Student: How does a binder fit a site that mixes small hydrophobic patches with polar and charged side chains, mostly on loops? The target is N-(5'-phosphoribosyl)anthranilate isomerase from Listeria welshimeri serovar 6b.

Its sequence is: MIVKICGLKKAVDVQAAVENGADMIGFVFAKSKRQVTIEQAHELAKNIPTNIKKVGVFVNPTEEELTAAIKGVPLDIVQLHGQEPTSQAERTDAEVIKAFPVKEGKLPDNISDYKNAYILLDAPAEEYEGGSGKTFDWDKINSDVLLKNKLIIAGGLNAENVQEAIHRFEPYGVDISSGVETNGEKDPEKIEIFIKTAKGVE

The starting 78-residue minibinder is: QKEAEKQLRKDFEDFADYLKKEKEKYKNFDDDSQSLYLSSEVSAFLKRMKDKYGEKIKNFDEIKDEYDKKFDKIILSQ

Backbone model:
């Protein structure tokens, strides 16, 4: 199972993700409480081994912003989390994750237009609780003819629900940010537990 | 001129109210995700305002920068 730990700002949290076998580490460049600069991400990235992918998260970036971050951190993957057109994903000189919110139980019609990108589905926590009054038909994801991209499930995951989510949706990977936090700060012990749980390590 | 600037400021104020209401719709998402989706809405709005007013109002960028700070406060507040 591929595991992405997102929203890292401190070396101790990056170290916890690296030491416990995260496959991708996410730095947020868009406006959020977890926003970092290219310089900050570069310093954090110095201790990330090459087998772990460095991901930059953006919202509607300019080409200049993408180029500067890809070169400056450096980034292996660009995550586009806004309303970015397919042409921008295609022009990006890195691997691409295109993120979509699961809002009111619906997937956007244009997901398949993002050729060769990873697709990240960002859902509220109740979408993973199973069985009850769902607004989104998760069962169609694996049987849908549209599945030509590697799927990452995100949003609302934690150590308590991640194994069930993996068994049900059989994704390429899982992504987490707030689910490994305590009082709004990343928690190295929760990072460890989540990675081990998602990878099936007892 | 002044009428266009007055309308631009009204459009920005209306969007600030919209953004506060829209934040409520995302409250069940991860708080990073909330910020990202609201930032995307701000980005799209600012582009529409530049297309509508950018060549008509000399101090468009000053007004934009003023309201961009107000939007940031809404996005990043608890």
């Amino acid at each position: 199972m591929i595991v992405k730990i997102c929203g890292l700002k401190k070396a101790v949290d990056v170290q916890a993700a690296v030491e416990n076998g995260a496959d991708m580490i996410g730095f947020v460049f868009a406006k959020s409480k977890r926003q970092v600069t290219i310089e900050q991400a570069h310093e954090l990235a110095k201790n990330i081994p090459t087998n772990i992918k460095k991901v930059g998260v953006f919202v509607n970036p300019t080409e200049e912003e993408l180029t500067a971050a890809i070169k400056g951190v450096p980034l292996d993957i660009v995550q586009l989390h806004g309303q970015e057109p397919t042409s921008q994903a295609e022009r990006t000189d890195a691997e691409v994750i295109k993120a979509f919110p699961v809002k009111e139980g619906k997937l956007p019609d244009n997901i398949s237009d993002y050729k060769n990108a990873y697709i990240l589905l960002d859902a509220p926590a109740e979408e993973y609780e199973g069985g009850s009054g769902k607004t989104f038909d998760w069962d169609k994801i694996n049987s849908d003819v549209l599945l030509k991209n590697k799927l990452i499930i995100a949003g609302g995951l934690n150590a308590e629900n991640v194994q069930e989510a993996i068994h049900r949706f059989e994704p390429y990977g899982v992504d987490i940010s707030s689910g490994v936090e305590t009082n709004g700060e990343k928690d190295p012990e929760k990072i460890e537990i989540f990675i081990k749980t998602a990878k099936g390590v007892e | 001129q002044k009428e266009a600037e007055k309308q631009l400021r009204k459009d920005f104020e209306d969007f600030a109210d919209y953004l506060k209401k829209e934040k409520e719709k995302y409250k069940n998402f991860d708080d990073d995700s909330q910020s990202l989706y609201l930032s995307s809405e701000v980005s799209a709005f600012l582009k529409r305002m530049k297309d509508k007013y950018g060549e008509k109002i000399k101090n468009f960028d000053e007004i934009k920068d003023e309201y961009d700070k107000k939007f940031d406060k809404i996005i990043l507040s608890q």

Tutor: It has to cover those patches while giving polar groups partners in place of the water they lose. All structures and outcomes here come from computation, not from experiment. Each variant is compared with its parent, the best design up to that point.

Student: What does Glu22Asp/Asp30Ala/Leu36Ala do to the binder?

Tutor: It is predicted to bind worse. In helix 1, Asp22 loses the salt bridge to target Lys103. In the following loop, Ala30 gives up hydrogen bonds to target Ser178. In helix 2, Ala36 still meets target His81 but no longer Val59. Any of these shortenings could be responsible.

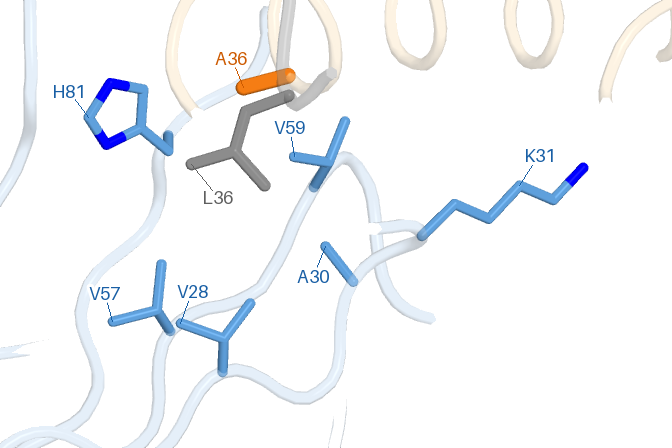
Leu36Ala near target Val59 and His81, with the old side chain gray, the new one orange and target residues blue. The close-ups each come from a single predicted structure, whose polar contacts are dashed; a bond that most other predictions lack is treated as absent in the text.

Student: And Phe29His/Ser35Asp/Ser39Glu?

Tutor: The prediction is about level, so the parent stays. Asp35 gains a salt bridge to target Lys33, and Glu39 lies against target Lys31 and Val59. In the loop, His29 keeps only Pro124 of the target patch that phenylalanine covers. Gains and losses may cancel.

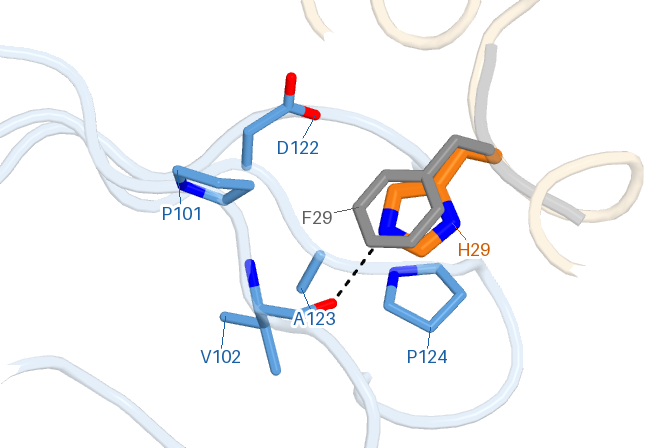
Phe29His beside target Pro101, Asp122, Ala123 and Pro124.

Student: How about Leu36Ile/Leu76Phe?

Tutor: It scores below the parent. Ile36 still touches target Val59 and His81, while Phe76 in helix 3 adds target Lys31 to its contact with Ser32. The contacts do not explain the drop.

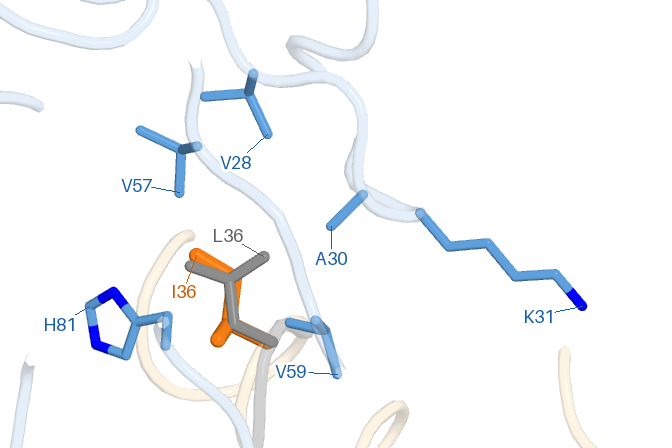
Leu36Ile among target Val57, Val59 and His81.

Student: What happens with Asp31Glu/Glu41Leu?

Tutor: The predicted effect is positive, and this becomes the parent. At the start of helix 2, Asp31 pairs with target Lys33 and Arg34 but sits near the like charge of Glu181. The longer Glu31 keeps the Lys33 salt bridge and also rests against that lysine, which may help. Leu41 only grazes target Gln83, where glutamate has no lasting contact. The two contributions cannot be separated.

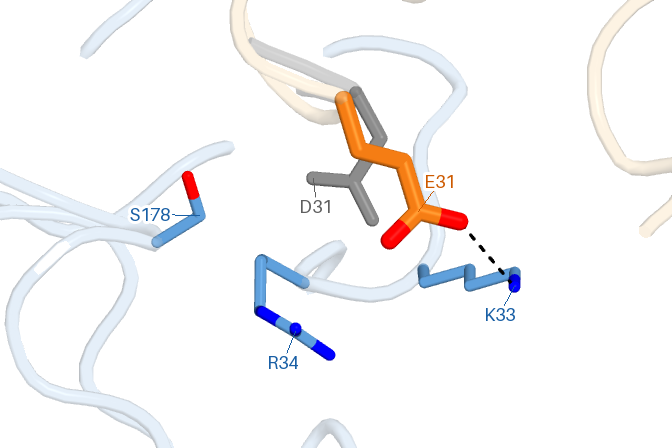
Asp31Glu with target Lys33, Arg34 and Ser178.

Student: What about Phe29Met/Asp32Gly?

Tutor: Predicted binding hardly moves, and neither change is kept. Met29 leaves target Pro101 and Pro124, and Gly32 loses the salt bridge to target Arg34 and the hydrogen bond to Ser177. Removing an acid from beside target Glu181 may compensate.

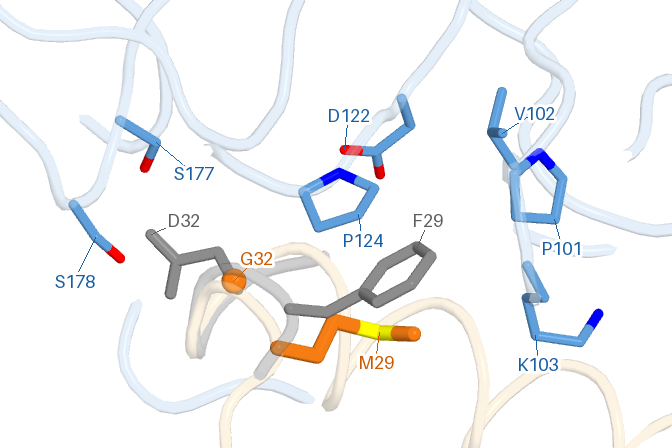
Asp32Gly and Phe29Met with target Pro101, Pro124 and Ser177.

Student: How does Asn28Thr/Ser40His fare?

Tutor: It comes out far behind in the prediction. Thr28 in the loop settles against target Glu126. His40 in helix 2 keeps serine's hydrogen bond to target Gln83 and adds packing there. The ring may be too bulky, though the contacts alone do not explain so large a fall.

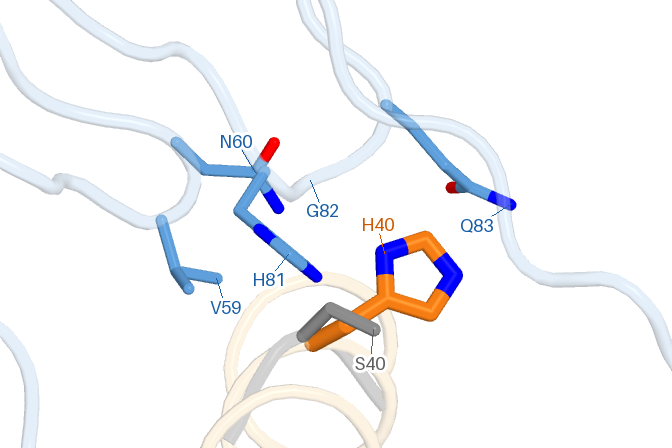
Ser40His near target Asn60, Gly82 and Gln83.

Student: And Gln7Glu/Tyr26Ser/Ser35Lys?

Tutor: These are predicted to diminish binding. Ser26 loses the ring that lies on target Lys103, and Lys35 loses touch with target Ser32. A positive charge may also be unwelcome on a target loop bearing Lys31, Lys33 and Arg34. Binder position 7 has no stable contact either way.

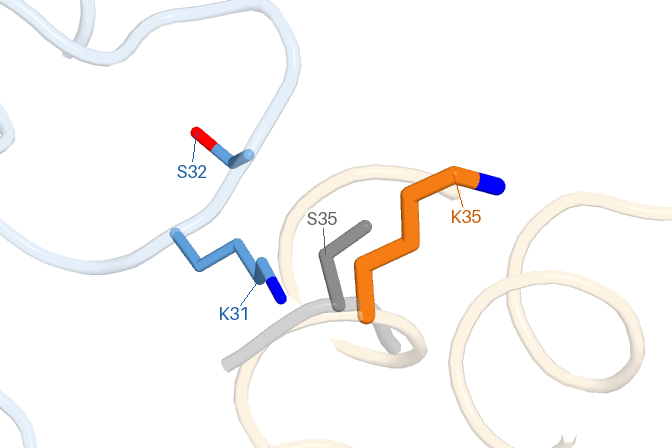
Ser35Lys beside target Lys31 and Ser32.

Student: What does Phe29Met/Asp30Pro give?

Tutor: It roughly ties with the parent, which stays. Met29 trades the target's prolines for Lys103. Pro30 still meets target Gly155 but loses the hydrogen bonds to Ser178, suggesting that those bonds add little.

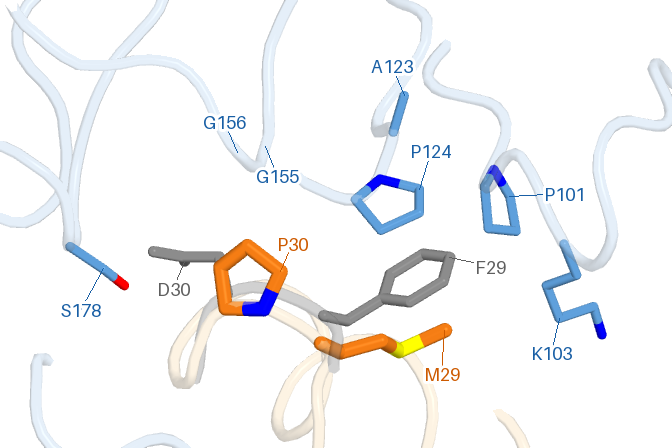
Asp30Pro and Phe29Met with target Lys103, Gly155 and Ser178.

Student: What about Glu31Ile/Ser33Ala/Ser39Asn?

Tutor: The predicted effect is negative. Ile31 cannot form the salt bridge to target Lys33, and Ala33 lacks the hydroxyl that bonds to target Asp122. Asn39 keeps the hydrogen bond to target Lys31's backbone, but its packing shifts from Val59 to that lysine. Depriving charged target groups of partners is a plausible cost.

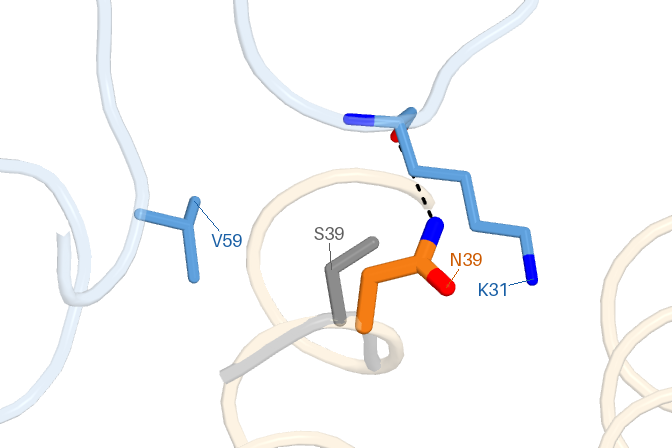
Ser39Asn beside target Lys31 and Val59.

Student: And Glu31Asp/Ser35Tyr?

Tutor: This variant is predicted to bind worse. Tyr35 adds packing and a hydrogen bond with target Lys33, but the shorter Asp31 loses its salt bridge to the same lysine. Glutamate's reach may matter, although tyrosine could carry a cost of its own.

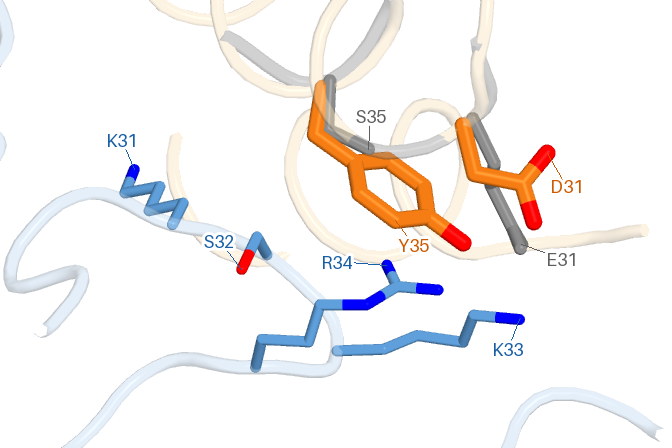
Ser35Tyr and Glu31Asp along target Lys31, Ser32, Lys33 and Arg34.

Student: How does Tyr37Leu/Ser39Asp compare?

Tutor: It scores about the same and is not carried forward. Leu37 rests on target Pro101 and Lys103, whereas tyrosine only brushes the proline. Asp39 preserves the bond to target Lys31's backbone and adds packing there. Extra contact brings no evident gain here.

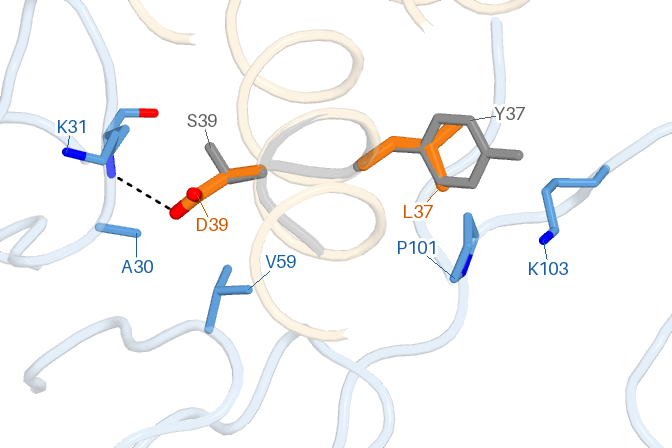
Ser39Asp and Tyr37Leu with target Lys31, Val59, Pro101 and Lys103.

Student: What follows from Phe29Gln/Asp30Asn?

Tutor: It comes out behind in the prediction. Gln29 loses target Pro101 and Pro124, and Asn30 bonds to the backbone of target Gly155 in place of Ser178. Since Phe29Met/Asp30Pro tolerates similar losses, the contacts leave this unexplained.

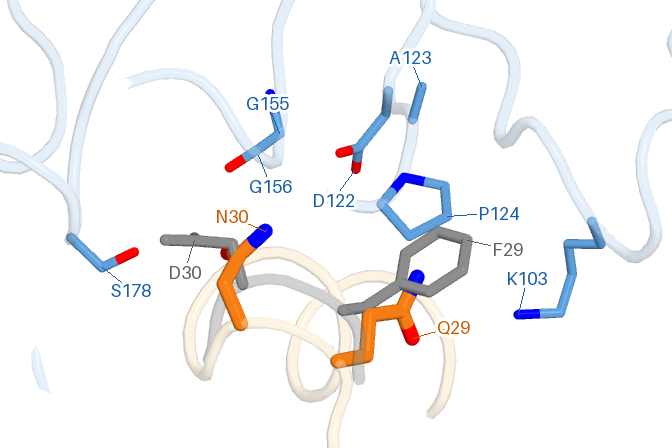
Asp30Asn and Phe29Gln with target Pro124, Gly155 and Ser178.

Student: And Asp32Met/Leu36Arg?

Tutor: It is predicted to bind far worse. The binder cannot be placed reliably, so its new contacts are unknown. In the parent, Asp32 pairs with target Arg34, and Leu36 sits on target Val57, Val59 and His81. A long, charged arginine probably suits that largely nonpolar patch poorly.

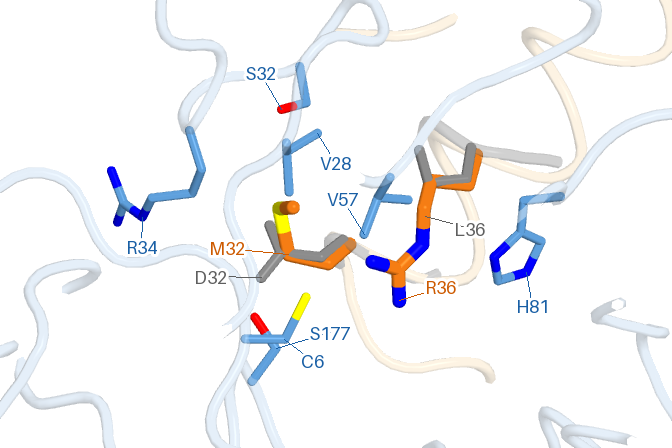
Asp32Met and Leu36Arg with target Arg34, Val57, His81 and Ser177.

Student: What about Leu36Ile/Tyr37Leu?

Tutor: The predicted effect is strongly negative. Ile36 keeps target Val59 and His81 but loses Val57, while Leu37, like tyrosine, only skims target Pro101. Tyr37Leu is tolerated in another pairing and both Ile36 variants fall behind, so I suspect isoleucine, whose branch near the backbone changes its shape and favors a helix less.

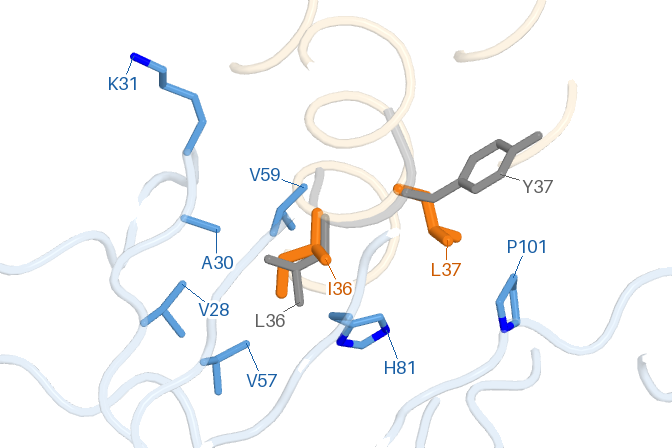
Leu36Ile and Tyr37Leu with target Val57, Val59, His81 and Pro101.

Student: How does Ser35Gln/Ser43Thr do?

Tutor: It comes out ahead in the prediction and becomes the parent. Gln35 stays on target Ser32 and reaches the backbone of Lys33 with a hydrogen bond. Farther along helix 2, Thr43 retains the bond to target Asn60, and the unchanged Ser40 gains contacts with target Val59 and Asn60. Together the changes may seat the helix better.

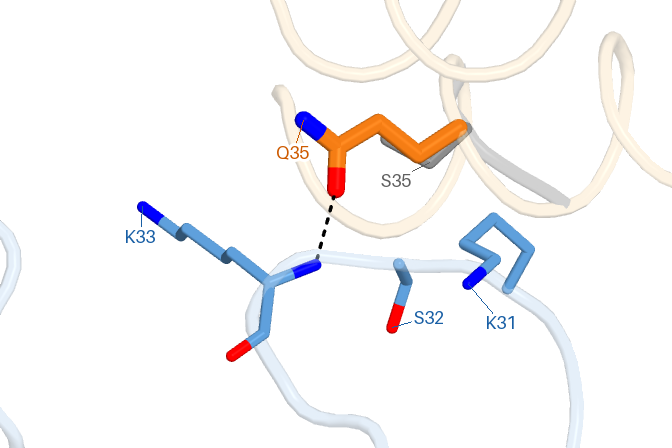
Ser35Gln beside target Lys31, Ser32 and Lys33.

Student: And Ser39Glu/Ser40Gln?

Tutor: It scores far below the parent. Both larger side chains find packing, but Glu39 loses the hydrogen bond to target Lys31's backbone, and Gln40 loses those to target Asn60 and Gln83. Ser39Glu also appears in a level variant, while both enlargements at position 40 accompany large drops, which points toward Gln40.

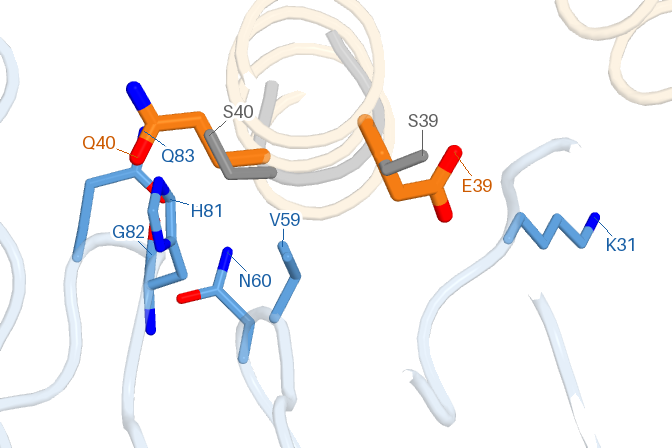
Ser40Gln and Ser39Glu with target Lys31, Asn60, Gly82 and Gln83.

Student: What does Asp30Ala/Asp68Glu/Ile75Val do?

Tutor: It is predicted to boost binding, so it becomes the parent. Ala30 has only slight contact with target Ser178, where aspartate packs. In helix 3, position 68 still lacks a stable partner, and position 75 still just grazes target Lys31. Binder Asp32 even loses its salt bridge to target Arg34, so the contacts do not account for the gain.

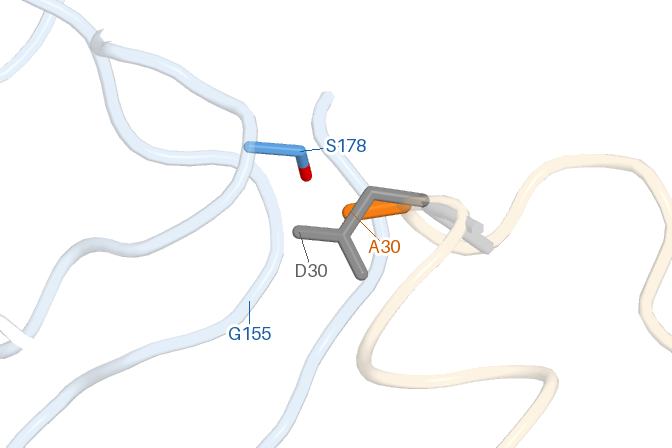
Asp30Ala near target Gly155 and Ser178.

Student: How about Tyr26Phe/Leu36Phe?

Tutor: It is predicted to bind much worse. Phe26 lies on target Lys103 as tyrosine does. Phe36 keeps target Val57 and His81 and adds Val28, Ala30 and Val59, but binder Asp32 loses its salt bridge to target Lys186. The larger ring may push the helix out of position.

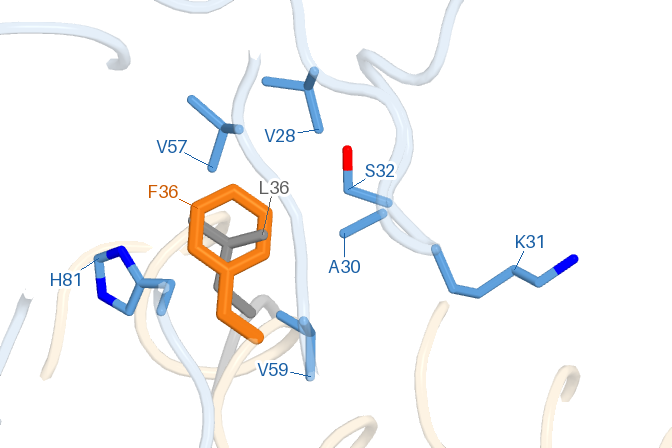
Leu36Phe among target Val28, Ala30, Val57, Val59 and His81.

Student: Which design is best overall?

Tutor: The one carrying Asp30Ala/Asp31Glu/Ser35Gln/Glu41Leu/Ser43Thr/Asp68Glu/Ile75Val. It is predicted to bind far better than the start, with a confidently modelled interface.

Its sequence is: QKEAEKQLRKDFEDFADYLKKEKEKYKNFAEDSQQLYLSSLVTAFLKRMKDKYGEKIKNFDEIKDEYEKKFDKIVLSQ

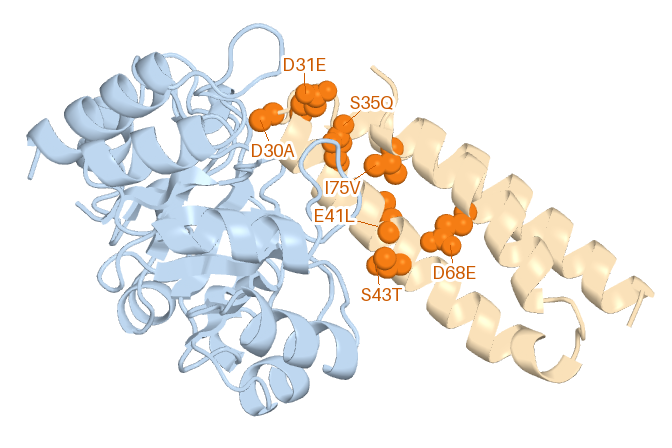
The whole final complex, with the target pale blue, the binder pale orange and side chains that differ from the start as orange spheres.

Student: So what does this target want from a binder?

Tutor: The predictions favor an interface carried by helix 2, with leucine at position 36 against target Val57 and His81, and a small serine at 40 beside target Val59, Asn60 and Gln83. They also favor polar side chains with enough reach for target Lys33: glutamate at 31 for its charge and glutamine at 35 for its backbone. Hydroxyl-bearing residues at 33, 39 and 43 bond to target Asp122, the Lys31 backbone and Asn60, respectively. On the flanks, binder Tyr26 covers target Lys103, while binder Asp72 and Leu76 meet target Lys31.

Binder positions 29, 30 and 37 appear more forgiving. The predictions argue against shrinking, enlarging, rebranching or charging Leu36, adding bulk at 40, replacing Glu31, or putting lysine near the target's basic loop. Because every variant combines changes, each of these preferences remains an inference.